# Tuning an antibody against a DUF4440 domain-containing protein

The target is a DUF4440 domain-containing protein: MDITAEHEVHHLHDKLQAWFRADVGADALDDLMAHFCADFSMVGIAGRRLDRNAVQALFAGGHGARPGLQISIEAVQAVDALSPLAVLRYREGHSLDGGRPTWRESLAVLRQEQGRWRWLALHEVPMA

The starting antibody Fv, with its heavy chain (HC) and light chain (LC) each numbered sequentially: VH: QVQLQESGAGLVKPSETLSLTCGVAGGSISGAFWSWIRQPPGKGLEWIGEIDARGIPAYNPSLKSRVTISVDTSKSQFSLKLSSVTAADTAVYYCARRSFDLDTYERDFYWGQGTLVTVSS VL: DIQMTQSPSILSASVGDRVTITCRASQSINRILAWYQQKPGKAPTLVIYDASNLHSGVPSRFSGTESGTEFTLTISSLQPDDFATYYCQQLYSSPLTFGQGTKLEIK

Folding the sequences together gives this model.
């Protein structure tokens, strides 16, 4: 079954929501990390650069940290998509227990590896 | 700015239950991990346990049979009960807050000032 | 349980010295390690989180590094305020164990 890069954006964030809510056990960390390229890096909304190991530490320490978390992904748009790469923009909202969401704009580079899309790079900017 | 204040009896008799409360001021009790740590006089730190943002406790196996950690969100408090105490349970007891900001990916660990509990007959 | 072995137990140094304190985990902890400073009669305060991230307000002379399961706290130029006991703690897997502590004393 072929998953598009746009579906991968939604798929990863569904898993992140379940992870931070602890809807899945801590043993799901390897499954979550399988979404990322070995050379993955990102810059979050605070300006911190994180490599794959730093992201793994972030997730491991955050399991169950937000039981009421809701992640909303909106406006997924391919900037360019030429196999094996896809460059996408999207908006990501975080809300807790149905409260007022905080939003960020993301630019992501995904790379197709062994028949699946994996995350190579991610930059996030807060939305005013 | 969150402020933590331990309170409870400073003297407990052997075989009785040590009971402490940590009051949380200047912030919400939700969205953080709430810990109890102790330090016997002149010795190192021992993690007793914590209660997570879901309200699920985790305890040090060495103390698990005797420990209860609970939270009362209406009073902005969390508590420690340690049953069947002996002189070995004499220590300074700290409550602590550790938080994780999902938006900035920053962590903050803040400790109360600690309270000495002496177990003596 | 993950054991945290901290060394040395006591370290004597002078103002201006570069000092290092080591903490070794008995297994991988995915960099989820904190360093604390504790002065006599006071609660510990956070210095470093996630092995290498300087906590807000901590002077830049403090740094943390790791190699595998070995973690190092470095003070590049020791100041009078830095004489204290230092603890590491792994926050990866319950129980969230501490190292034994390193007392940093003035020479």
């Amino acid at each position: 079954m072929d998953i598009t890069a746009e579906h991968e954006v939604h798929h990863l964030h569904d898993k992140l929501q379940a992870w931070f809510r602890a809807d899945v056990g801590a043993d799901a960390l390897d499954d979550l990390m399988a979404h990322f390229c070995a050379d993955f890096s990102m810059v979050g909304i605070a300006g911190r650069r994180l490599d794959r190991n730093a992201v793994q530490a972030l997730f491991a320490g955050g399991h169950g940290a937000r039981p009421g978390l809701q992640i909303s992904i909106e406006a997924v748009q391919a900037v360019d998509a030429l196999s094996p790469l896809a460059v996408l923009r999207y908006r990501e909202g975080h809300s807790l227990d149905g409260g007022r969401p905080t939003w960020r704009e993301s630019l992501a580079v995904l790379r197709q590896e062994q028949g699946r899309w994996r995350w190579l790079a991610l930059h996030e900017v807060p939305m005013a | 700015q969150v402020q933590l204040q331990e309170s409870g009896a400073g003297l407990v008799k052997p075989s009785e239950t040590l009971s402490l409360t940590c009051g949380v001021a200047g912030g919400s009790i939700s969205g953080a991990f709430w810990s109890w740590i102790r330090q016997p006089p002149g010795k190192g730190l021992e993690w007793i346990g914590e209660i997570d943002a879901r309200g699920i406790p985790a305890y040090n196996p060495s103390l698990k049979s005797r420990v209860t950690i609970s939270v009362d969100t209406s009073k902005s408090q969390f508590s420690l009960k340690l049953s069947s105490v002996t002189a070995a349970d004499t220590a300074v007891y700290y409550c602590a807050r550790r938080s994780f900001d999902l938006d900035t990916y920053e962590r903050d660990f803040y400790w109360g000032q600690g309270t000495l509990v002496t177990v003596s007959s | 349980d993950i054991q945290m072995t901290q060394s040395p137990s006591i370290l004597s140094a002078s103002v201006g010295d570069r000092v290092t304190i080591t903490c070794r985990a008995s297994q991988s902890i995915n960099r989820i390690l904190a360093w604390y400073q504790q002065k006599p009669g006071k609660a510990p305060t956070l210095v470093i989180y996630d092995a290498s991230n300087l906590h807000s307000g901590v002077p830049s002379r403090f740094s943390g590094t790791e190699s595998g399961t070995e973690f190092t706290l470095t003070i590049s130029s020791l100041q009078p305020d830095d004489f204290a006991t230092y603890y590491c703690q792994q926050l990866y897997s319950s129980p969230l164990t501490f190292g034994q502590g390193t007392k940093l004393e003035i020479k």

All structures and outcomes here are computed predictions, and none has been checked by experiment.

## Mutant 1

With HC F100I/D101E/D103N and LC N30Y, predicted affinity falls far below that of the starting design, our initial running best. Originally, HC Phe100 rests against target Phe20 and Leu58, and HC Asp103 forms a salt bridge with target Arg104. Losing the ring and the charge could both hurt, but the mutant has no reliable bound model, and its replacements cannot be judged separately.

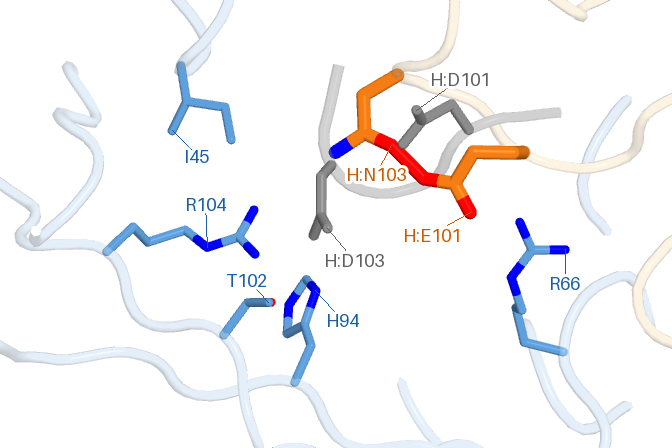
HC D103N/D101E overlaid on the earlier pose, with old side chains gray, new ones orange and target residues, including Arg66, His94 and Arg104, blue. Each close-up shows one of several predicted models, with close polar atoms joined by dashes; only those that persist from model to model count as bonds in the text.

## Mutant 2

HC L102I/D103E/Y105V/E106N makes predicted binding much weaker. In the running best, this stretch of CDR-H3 sets Leu102 against target Phe20, Leu69 and His94, while HC Tyr105 covers target Met42, Gly44, Leu50 and Leu58. Changing branching and length together may spoil the loop's fit, though the resulting complex is too uncertain to tell.

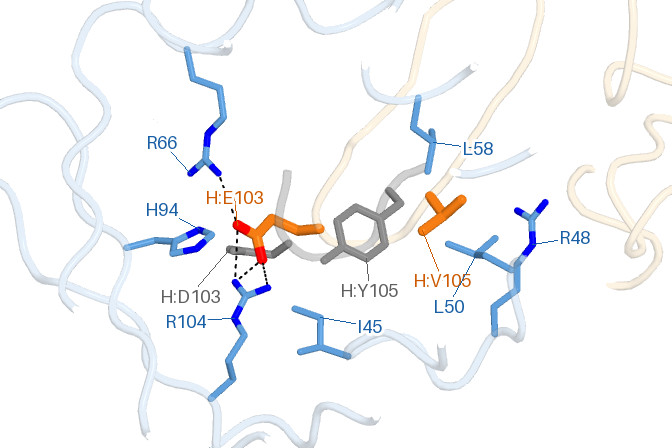
HC Y105V/D103E with target Arg48, Leu50, Leu58, His94 and Arg104.

## Mutant 3

Of the running best and the HC R107F mutant, the better predicted binder is the running best, by far. HC Arg107, in CDR-H3, hydrogen-bonds to the backbone of target Ala57 and lies against Gly61. Phenylalanine cannot make that bond, but without a dependable pose the size of the loss in this background is unexplained.

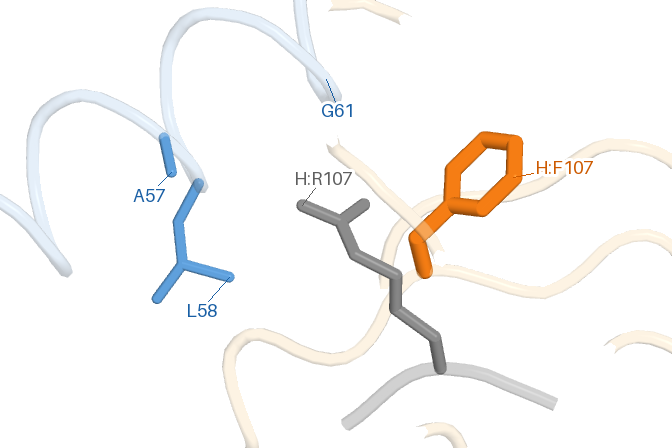
HC R107F with target Ala57, Leu58 and Gly61.

## Mutant 4

Following HC R54V, modelled affinity drops sharply, so the starting design still stands. HC Arg54, in CDR-H2, lies along target Ala22 and Pro67. The mutant cannot be placed with confidence, but short, branched valine plausibly lacks the reach to cover these nonpolar residues.

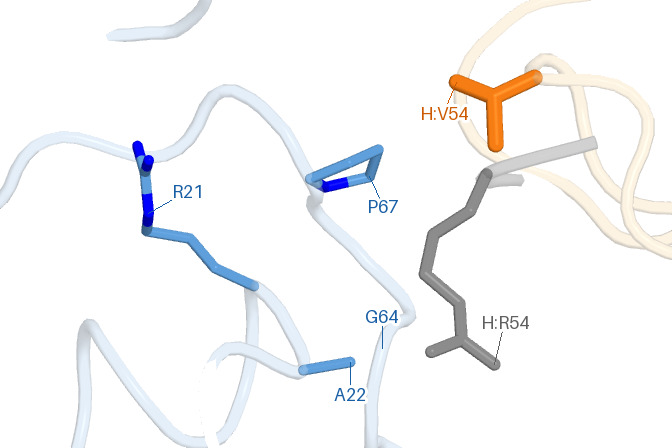
HC R54V overlaid on the earlier pose, with target Ala22 and Pro67.

## Mutant 5

HC F33W/A53P/Y105L with LC N30Y makes predicted binding stronger, and all four replacements enter the running best. HC Trp33 in CDR-H1 keeps the contact with target Ala65, and position 53 in CDR-H2 shifts from target Pro67 to Ala65.

HC Leu105 gives up tyrosine's hydrogen bond to target Glu124 and its contacts with Gly44 and Leu58, but retains Met42, Leu50 and a backbone hydrogen bond to Arg48. In CDR-L1, Tyr30 settles against target Gln56, which asparagine only grazed. Larger aromatic faces and a stiffer CDR-H2 may help, but no single replacement can take the credit.

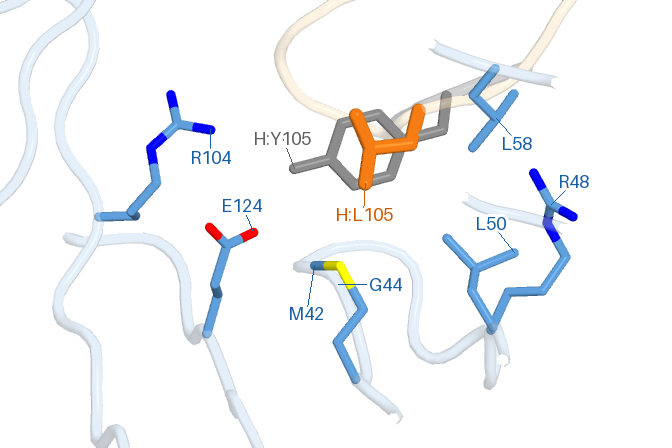
HC Y105L with target Met42, Arg48, Leu50, Leu58 and Glu124.

## Mutant 6

Between the running best and HC W33L/P53D/L102G/D103P, the predictions strongly favor the running best. Glycine removes the side chain that meets target Phe20, Leu69 and His94, and proline cannot reproduce aspartate's salt bridge to target Arg104. Either could matter, as could the changes beside target Ala65, but no clear binding mode emerges.

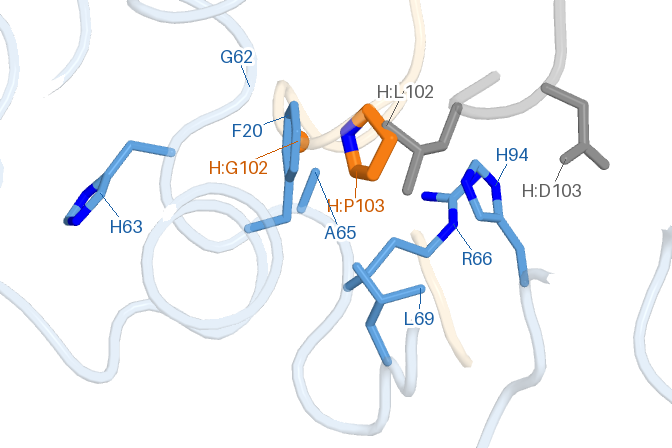
HC D103P/L102G overlaid on the earlier pose, with target Phe20, Leu69 and His94.

## Mutant 7

Computed affinity after HC F100A decreases steeply, and the complex becomes uncertain. This lone replacement trims the ring touching target Phe20 and Leu58 to a methyl group. Alanine could still offer the backbone hydrogen bond to target Arg66, so the likely cost is lost hydrophobic packing.

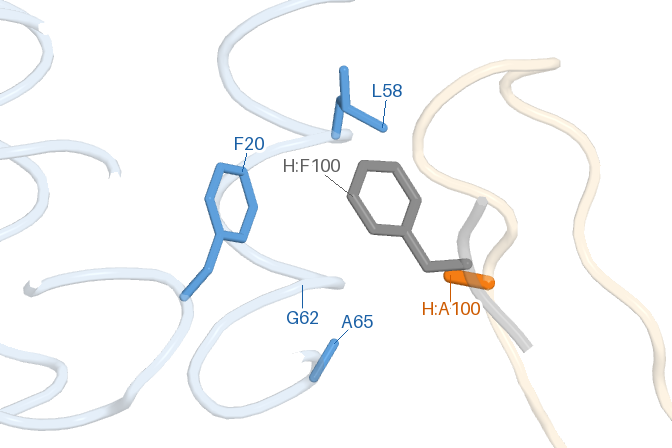
HC F100A with target Phe20, Leu58, Gly62 and Ala65.

## Mutant 8

HC R107V makes little difference to predicted binding and is not kept. Valine loses arginine's hydrogen bond to target Ala57 and only brushes Leu58. Elsewhere, HC Phe100 gains contact with target Ala65, and HC Asp103 loses a hydrogen bond to target Thr102. Arginine's bond appears dispensable in this background.

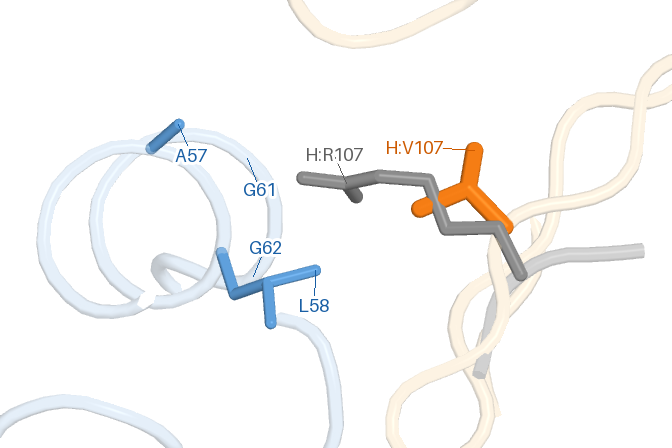
HC R107V with target Ala57, Leu58 and Gly61.

## Mutant 9

Of the running best and the LC R31W mutant, the running best is expected to bind far better. LC Arg31, in CDR-L1, forms a salt bridge with target Asp51 at this stage. Bulky, neutral tryptophan probably suits that polar spot poorly, although its placement is unresolved.

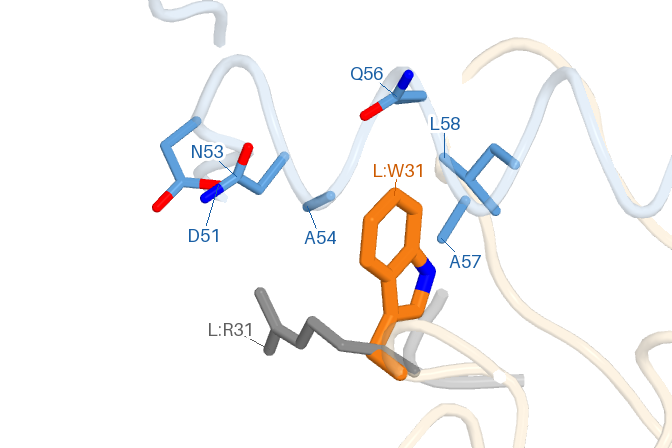
LC R31W overlaid on the earlier pose, with target Asp51, Asn53 and Gln56.

## Mutant 10

With HC W33L/L105G/R107Y and LC I32G, predicted affinity decreases greatly, leaving no trustworthy pose. HC Leu105 had touched target Met42 and Leu50, and LC Ile32 target Ala57 and Ala60. The glycines remove both side chains and may loosen their loops, though the other replacements could contribute.

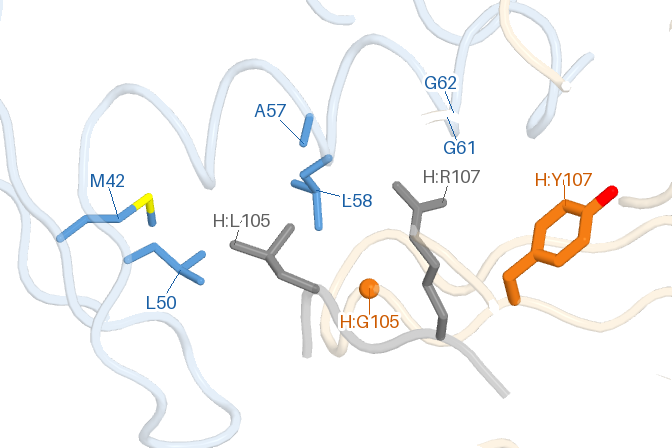
HC L105G/R107Y with target Met42, Leu50, Ala57 and Gly61.

## Mutant 11

HC R107F, tried on the current running best, makes modelled binding stronger and is carried forward. The ring only skims target Gly61, giving up arginine's contacts with Ala57 and Leu58. Meanwhile HC Phe100 picks up target Ala65, and LC Asp50 meets target Ala57, so the benefit may be indirect.

The same replacement fares very badly in mutant 3. Its effect evidently depends on one or more of the replacements from mutant 5.

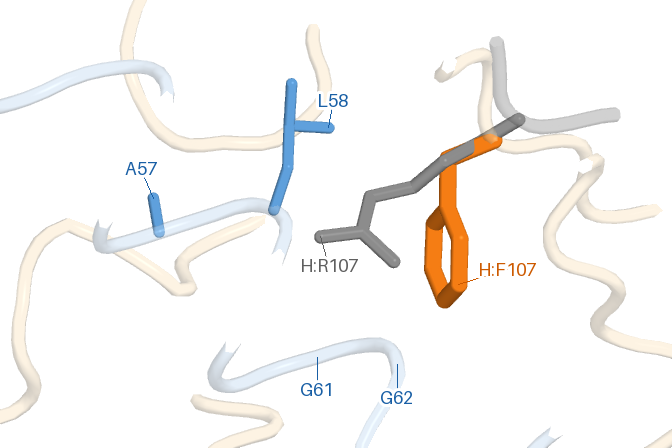
HC R107F with target Ala57, Leu58, Gly61 and Gly62.

## Mutant 12

Of the running best and the LC I32V mutant, the better predicted binder is the mutant, by a wide margin, and it becomes the running best. Valine is one carbon smaller yet still touches target Ala60 and Gly61.

Around it, HC Leu105 gains target Leu58, HC Phe107 gains target Gly62, and LC Tyr92 gains target Ala60. HC Phe100 loses target Gly62, and HC Asp103 its hydrogen bond to target His94. A smaller side chain may let neighboring loops settle closer to this helix, whose alanines and glycines leave its backbone exposed.

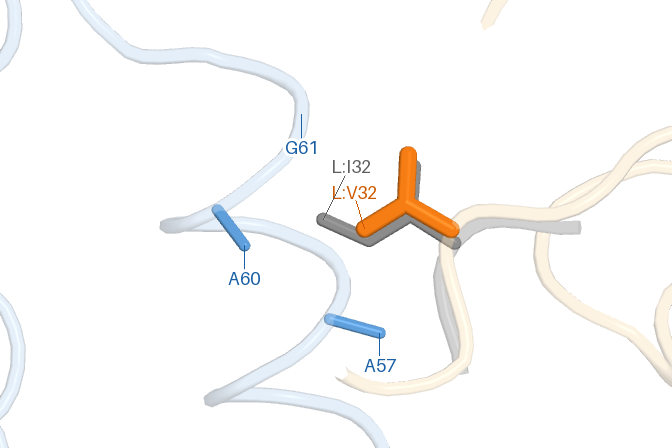
LC I32V with target Ala57, Ala60 and Gly61.

## Mutant 13

Predicted affinity following HC F107L decreases, so phenylalanine stays. Its ring now lies over target Gly61 and Gly62, whereas leucine finds no lasting contact, and LC Val32 also loses target Gly61. In this arrangement, a flat ring seems to cover the glycines better than a branched chain.

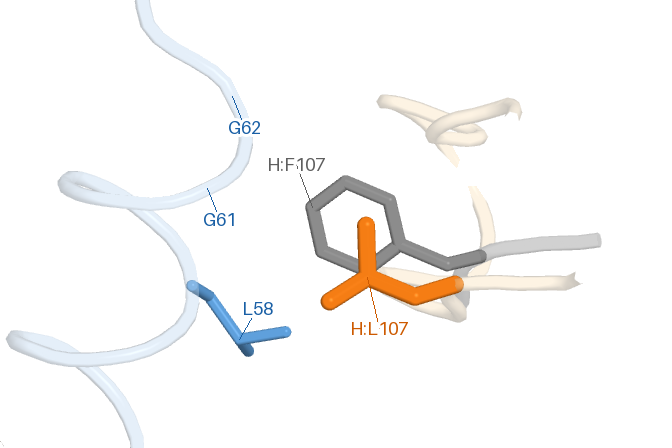
HC F107L with target Leu58, Gly61 and Gly62.

## Mutant 14

LC N53L leaves computed binding about the same and is not adopted. This CDR-L2 position trades a hydrogen bond to target Arg48 for packing against Arg48 and Leu58. Among other shifts, HC Leu105 loses its hold on those same residues, while HC Asp103 gains hydrogen bonds to target His94 and Thr102. The gains and losses appear to cancel.

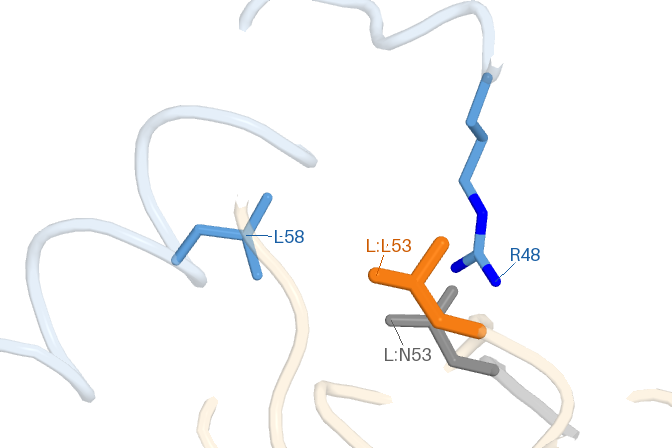
LC N53L with target Arg48 and Leu58.

## Mutant 15

Between the running best and HC T104V, neither is clearly the better predicted binder, so threonine remains. Similarly shaped but nonpolar, valine keeps target Ala46 and adds Ile45. However, HC Asp103 loses target Ile45 and other CDR-H3 contacts reshuffle, apparently with no net benefit.

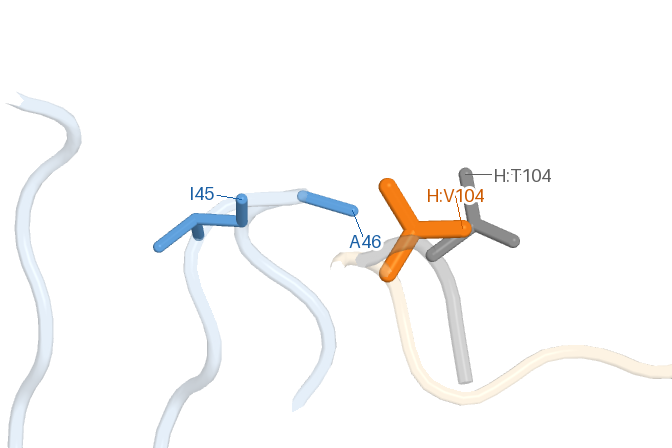
HC T104V with target Ile45 and Ala46.

## Mutant 16

After HC R54P with LC R31S/V32Y/Y49I, expected affinity falls far below the running best's. Tyrosine may crowd target Ala60 and Gly61, where LC Val32 fits. The arginines touching target Ala22, Pro67 and Asn53 are also gone, and with no credible bound structure the cause stays open.

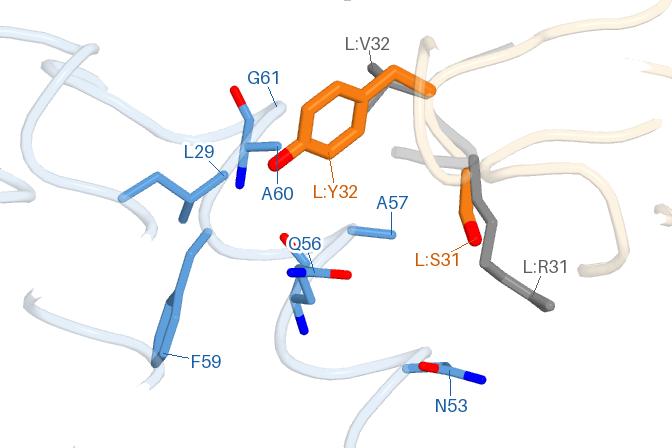
LC V32Y/R31S overlaid on the earlier pose, with target Asn53, Ala60 and Gly61.

## Mutant 17

HC W33L/D101Y/T104F with LC N53W makes predicted binding much weaker and is set aside. Large rings replace HC Thr104, beside target Ala46, and LC Asn53, which hydrogen-bonds to target Arg48, while the ring against target Ala65 disappears. Crowding and lost packing are both plausible, but the modelled complex is too uncertain to decide.

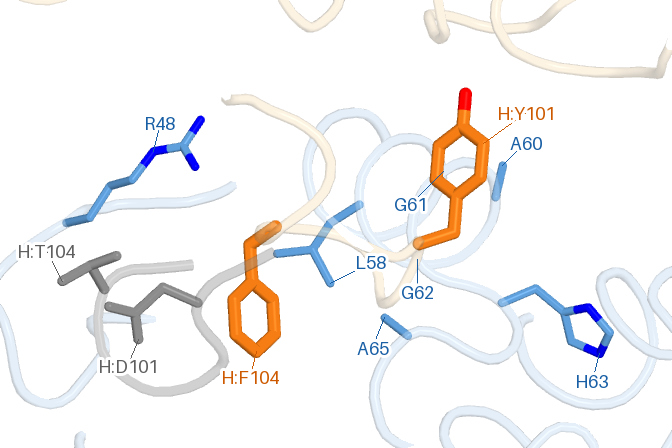
HC T104F/D101Y overlaid on the earlier pose, with target Arg48, Leu58 and Ala65.

## The resulting design

The overall best is mutant 12, which carries HC F33W/A53P/Y105L/R107F and LC N30Y/I32V. It is predicted to bind far better than the start, with a confidently modelled interface.

Its sequence: VH: QVQLQESGAGLVKPSETLSLTCGVAGGSISGAWWSWIRQPPGKGLEWIGEIDPRGIPAYNPSLKSRVTISVDTSKSQFSLKLSSVTAADTAVYYCARRSFDLDTLEFDFYWGQGTLVTVSS VL: DIQMTQSPSILSASVGDRVTITCRASQSIYRVLAWYQQKPGKAPTLVIYDASNLHSGVPSRFSGTESGTEFTLTISSLQPDDFATYYCQQLYSSPLTFGQGTKLEIK

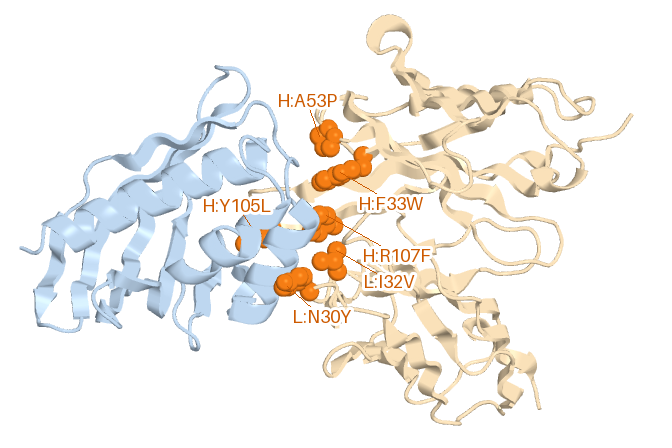
The whole final complex, with the target pale blue, the binder pale orange and side chains that differ from the start as orange spheres.

## What this target wants

The predictions favor a largely hydrophobic CDR-H3. HC Phe100 covers target Phe20 and Leu58, HC Leu102 meets target Phe20, Leu69 and His94, and leucine suffices at HC 105 beside target Met42. HC Asp103 supplies a negative charge for target Arg104, although HC 102, 103 and 105 are never changed alone.

Along target Ala60 to Gly62, the models prefer a compact valine at LC 32 and a flat phenylalanine at HC 107, the latter only once the replacements of mutant 5 are present. That group includes aromatics at HC 33 and LC 30 and a proline at HC 53. Arginine is favored over valine at HC 54 and over tryptophan at LC 31, while HC 104 and LC 53 tolerate nonpolar side chains of similar size.

The predictions argue against stripping the ring from HC 100, and against combinations that put glycine at packing positions or large rings where small residues already fit.